# Fitting a nanobody to the helices of EspC

How can a binder grip a helical surface where leucines and aromatic rings lie among charged and polar side chains? Covering the greasy parts is favorable, but any polar group stripped of water needs a new partner. That is the problem posed by this site on the excreted virulence factor EspC from Micromonospora.

Target: MPPPDGLTEDQLKVATDALRKDAKEWLRWSHTLYTASQTAAGLTLRGGEMCVLSEMIGLPDLYAAVKQQAAELALAGAATFLDVSDALILAARYYDESDQNARQRLTPR

Starting nanobody: QVQLVESGGGLVQAEGSLRLSCLVSGDTSYYRYLGWYRQAPGKQREFVARIHFLGRTEYADSVRGRFTISKDNSKKTLYLQMGSLQPEDTAVYYCRLEADEDYWGQGTQVTVSS

Residues are numbered sequentially along each chain, not by an antibody scheme, and every mutation is in the binder. All structures and outcomes here come from computation, not from experiment.

## 1. What do L34M, F53Y and R56N do together?

The ranking hardly moves, so the starting nanobody remains the working design. In CDR2, Y53 keeps most of phenylalanine's neighbors, leaving target L27 but hydrogen bonding to target S30 and H31. N56 gives up a salt bridge to target D83, and binder position 34 makes no lasting contact either way. Gains and losses may cancel, or each may matter little.

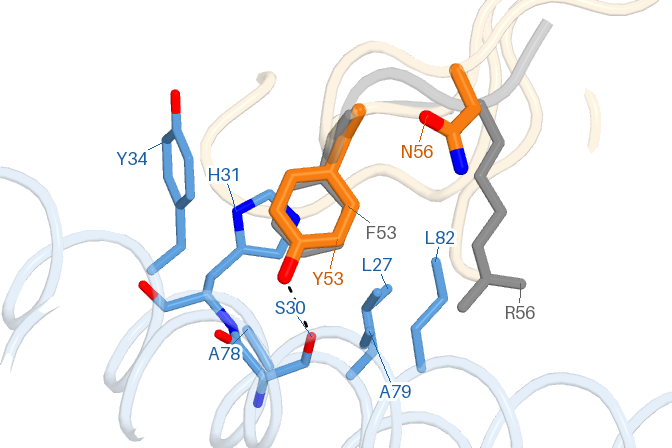
F53Y and R56N near target S30, H31 and Y34, with old side chains gray, new ones orange and target residues blue. Dashes in these pictures mark polar contacts in a single prediction; the discussion ignores those that don't recur across predictions.

## 2. How does CDR2 respond to H52I and F53H?

The variant is a poorer predicted binder and is dropped. I52 still meets target L82, while H53 hydrogen bonds to target S30 but loses L27. A smaller, more polar ring may suit this partly greasy patch less well, though isoleucine could share the blame.

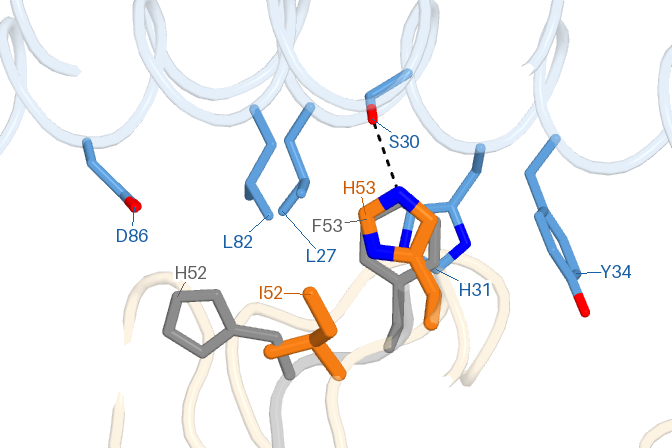
H52I and F53H beside target L27, S30 and L82.

## 3. What if CDR1 takes Y31R and R32L?

This pair ranks far lower and is discarded. Previously, the backbone of binder Y31 bonded to target H31, while binder R32 lay against target L27 and I89, hydrogen bonded to S85 and paired with D86. Leucine cannot make those polar links, but the variant cannot be placed reliably, so the cause is uncertain.

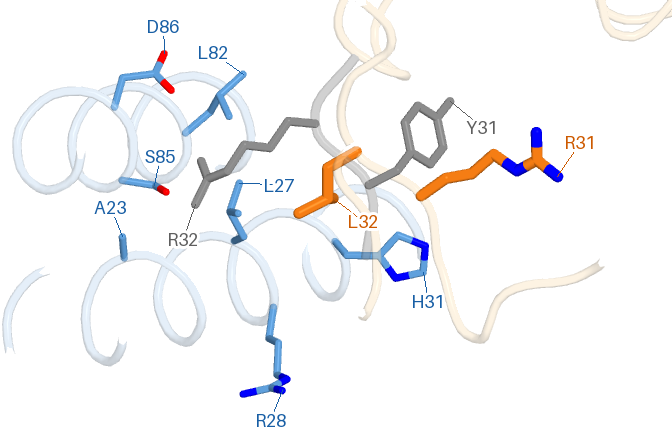
Y31R and R32L with target H31, S85 and D86.

## 4. Where do Y30H, Y33F and L54D lead?

They leave predicted binding about level and are not kept. H30 covers target L27, R28 and H31 as tyrosine did, and F33 loses only a faint touch on target D86. D54 retains target Y34 but leaves A78, A79 and L82. The contacts do not explain why that retreat costs so little.

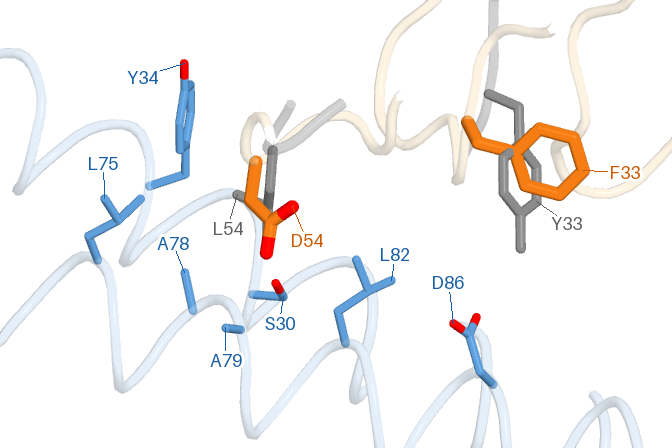
L54D and Y33F near target Y34, L82 and D86.

## 5. What about Y33K, L54M and D100S?

The rank is similar, and the working design stands. Flexible, nonpolar M54 covers the same patch as leucine, while K33 finds no stable partner. In CDR3, S100 surrenders the salt bridge to target K24, which suggests that this charge pair is dispensable.

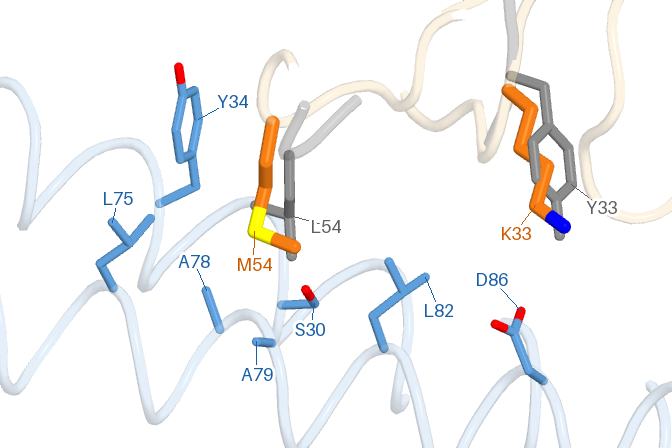
L54M and Y33K with target Y34, A79, L82 and D86.

## 6. How do F53L and R56F fare?

They are predicted to diminish binding sharply and are set aside. The binder loses both the ring that nestled among target L27, S30, H31, Y34 and L82 and the arginine that paired with D83. Since step 1 tolerates losing that arginine, suspicion falls on L53 or the added F56, but no trustworthy arrangement emerges to settle it.

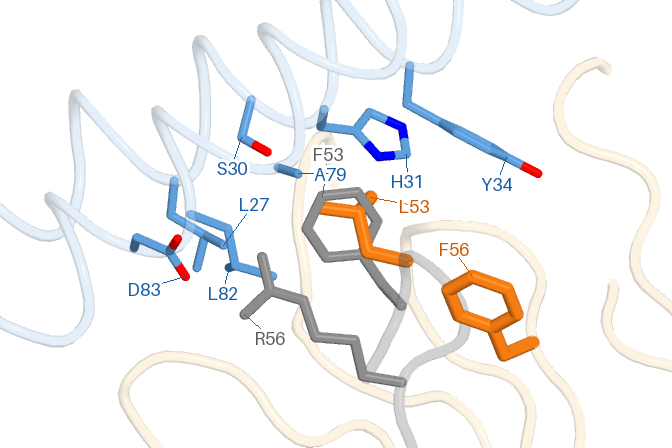
F53L and R56F near target Y34, L82 and D83.

## 7. What follows from S29H and H52N?

The result is a far better predicted binder and becomes the working design. H29 only grazes target H31, where serine made a backbone hydrogen bond, and N52 rests on target L82 as histidine did. Binder Y33 now settles against target D86. The loops may sit more comfortably, but these modest changes do not explain so large a gain, and neither mutation can be credited alone.

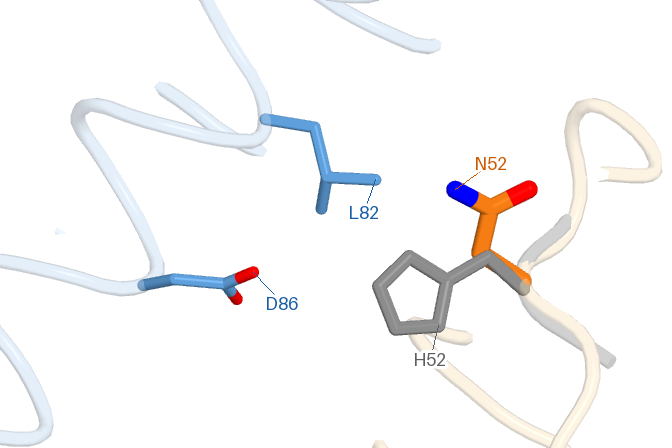
H52N beside target L82 and D86.

## 8. What happens when CDR3 takes R96S and D100S?

Predicted binding is essentially unchanged, and neither is adopted. S96 removes a positive charge near target R93, while S100 loosens the contact with target K24, and binder R32 slips off target I89. Any relief from repulsion may be offset by lost packing.

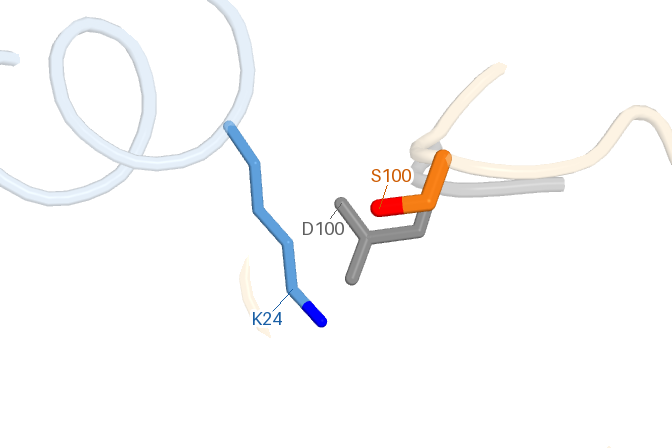
D100S beside target K24.

## 9. How do H29N, R32W and F53Q compare?

They rank much lower and are rejected. N29 skims target H31 as before. W32 reaches target A23, L27 and I89 and still bonds to S85, but cannot form the salt bridge to D86. Q53 holds only target H31, and binder Y31 loses its backbone bond. A new salt bridge from binder E98 to target R93 apparently cannot compensate.

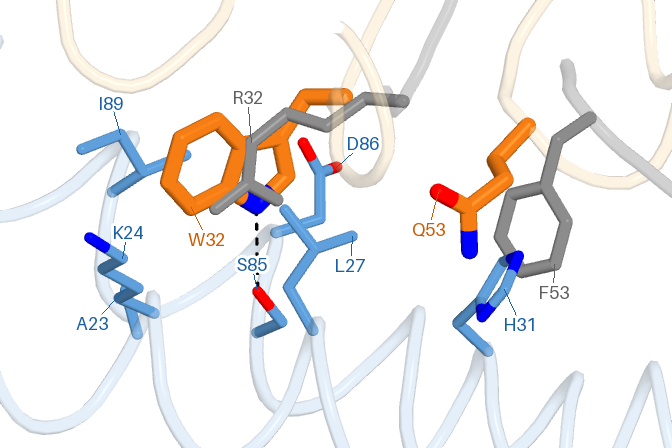
R32W and F53Q with target L27, H31, S85 and D86.

## 10. What comes of Y30S and D100E?

The design ranks about where it did, so both are left behind. Small S30 gives up most of tyrosine's cover over target L27, R28 and H31. The longer E100 forms a salt bridge with target K24, which D100 merely leans on in the working design. One change may balance the other.

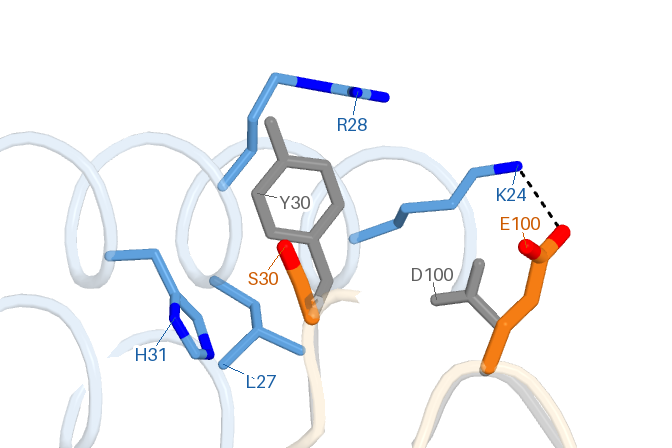
Y30S and D100E near target K24, L27, R28 and H31.

## 11. And H29S with F53Y?

This is neither a better nor a poorer predicted binder, and it is not retained. Y53 again hydrogen bonds to target S30 and H31, perhaps only repaying the cost of taking its hydroxyl out of water. S29 has no persistent contact, and its harmless return hints that H52N mattered more in step 7.

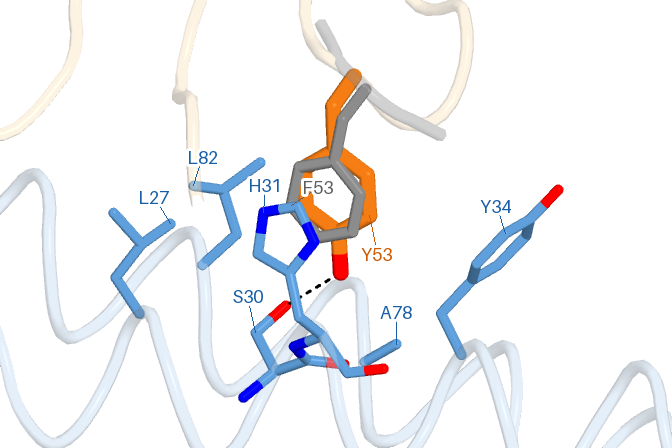
F53Y among target S30, H31, Y34 and L82.

## 12. What do the tryptophans of F53W and D100W bring?

The variant ranks far lower and goes no further. W53 keeps phenylalanine's neighbors, and W100 spreads from target K24 onto A23 and L27. Contacts alone do not explain the fall, although the bulky rings may strain the fit.

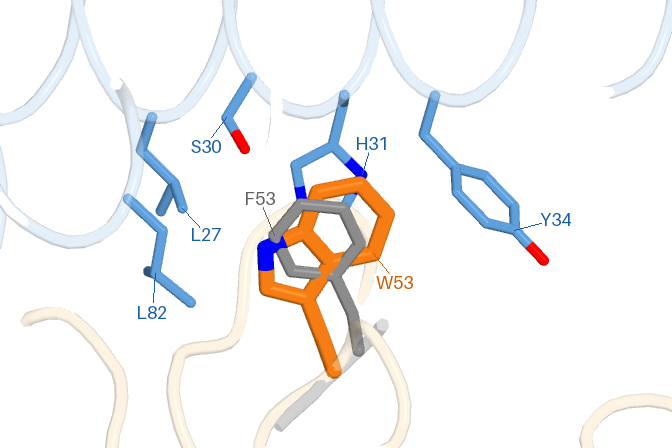
F53W among target S30, H31, Y34 and L82.

## 13. Where do Y30Q, R32W and F53T take the design?

It becomes a much poorer predicted binder, so the working design stays. The nanobody shifts: Q30 just brushes target H31, W32 scarcely reaches target L27, and T53 loses hold altogether. Binder R50 also approaches the like-charged target R93. Disturbing both loops at once probably leaves too little to hold their position.

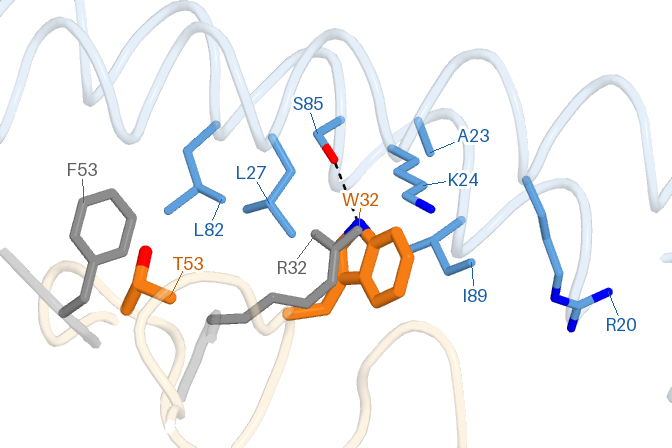
R32W and F53T with target L27, L82, S85 and I89.

## 14. What is the effect of R32G, N52G and L54F?

Surprisingly little changes in rank, and the set is not carried forward. The glycines give up the polar links to target S85 and D86 and the packing from binder position 52. The nanobody repositions, with F54 across target L75, A78, A79 and L82, and binder Y31 against target S30 and H31. This alternative fit may make up for the missing arginine.

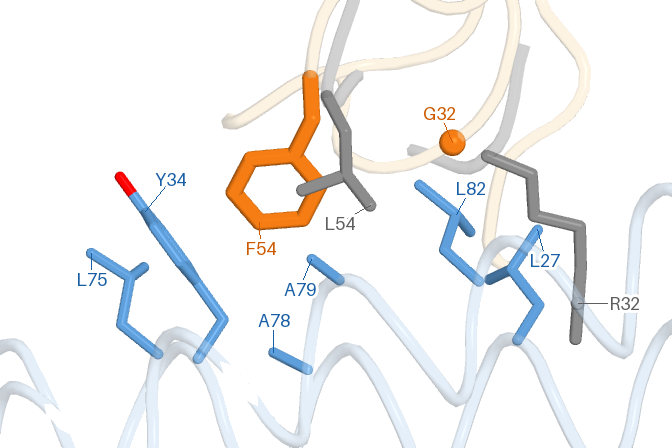
L54F and R32G near target L27, L75 and L82, with the old binder laid onto the new pose.

## 15. How do Y31D, N52F and L54Y play out?

Together they are predicted to boost binding, and all enter the working design. D31 preserves the bond to target H31, which uses the binder's backbone and needs no ring. F52 offers target L82 a nonpolar face, and Y54 trades target A78 for L75 while keeping Y34 and A79. Binder R32 and Y33 also close in on L82, though R32 leaves target I89. Fuller cover of this hydrophobic patch plausibly explains the gain, but no single mutation is isolated.

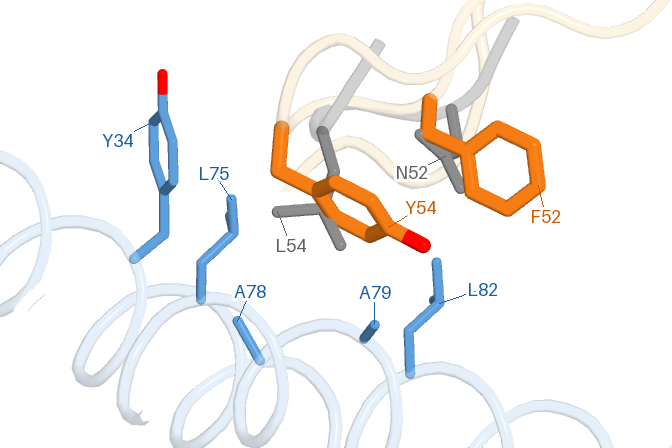
L54Y and N52F beside target Y34, L75, A79 and L82.

## 16. What do Y30N, R32N and Y54M change?

They send the design far lower in rank and are not taken up. As the nanobody shifts, N30 keeps only a trace of contact with target H31. N32 touches target L27 without bonding to S85 or D86, and binder Y33 loses D86 too. M54 still covers its patch, as in step 5, so the CDR1 losses are the likelier cause.

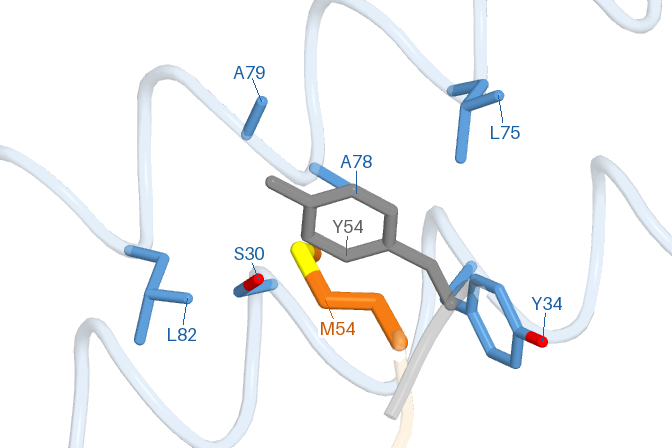
Y54M near target Y34, L75, A79 and L82.

## What does this target want from a binder?

The best design is that of step 15, which carries S29H, Y31D, H52F and L54Y relative to the start. It is a far better predicted binder than the starting nanobody, and its interface is modelled with moderate confidence.

Final nanobody: QVQLVESGGGLVQAEGSLRLSCLVSGDTHYDRYLGWYRQAPGKQREFVARIFFYGRTEYADSVRGRFTISKDNSKKTLYLQMGSLQPEDTAVYYCRLEADEDYWGQGTQVTVSS

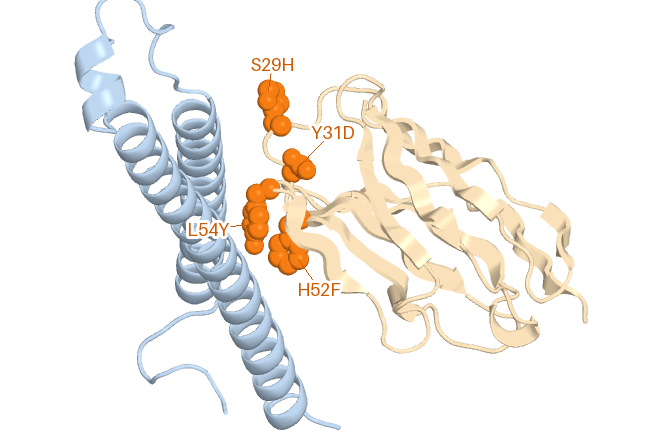
The whole final complex, with the target pale blue, the binder pale orange and side chains that differ from the start as orange spheres.

The predictions favor an aromatic CDR2 over target Y34, L75, A79 and L82. Binder position 53 does best with phenylalanine or tyrosine: every variant with anything else ranks lower, though always alongside other mutations. Positions 52 and 54 are more permissive, with F52 and Y54 in the best combination.

In CDR1, they favor arginine at 32, whose carbon chain meets target L27 and whose charged tip engages S85 and D86. Support comes from binder Y33 bonding to target D86, a backbone bond from position 31 and a replaceable ring at 30. Salt bridges from binder positions 56 and 100 appear optional.

The predictions argue against tryptophans at both 53 and 100, and against replacing R32, which is tolerated only in a variant that finds another fit. Extra hydrogen bonds or broader contact do not by themselves make a better predicted binder.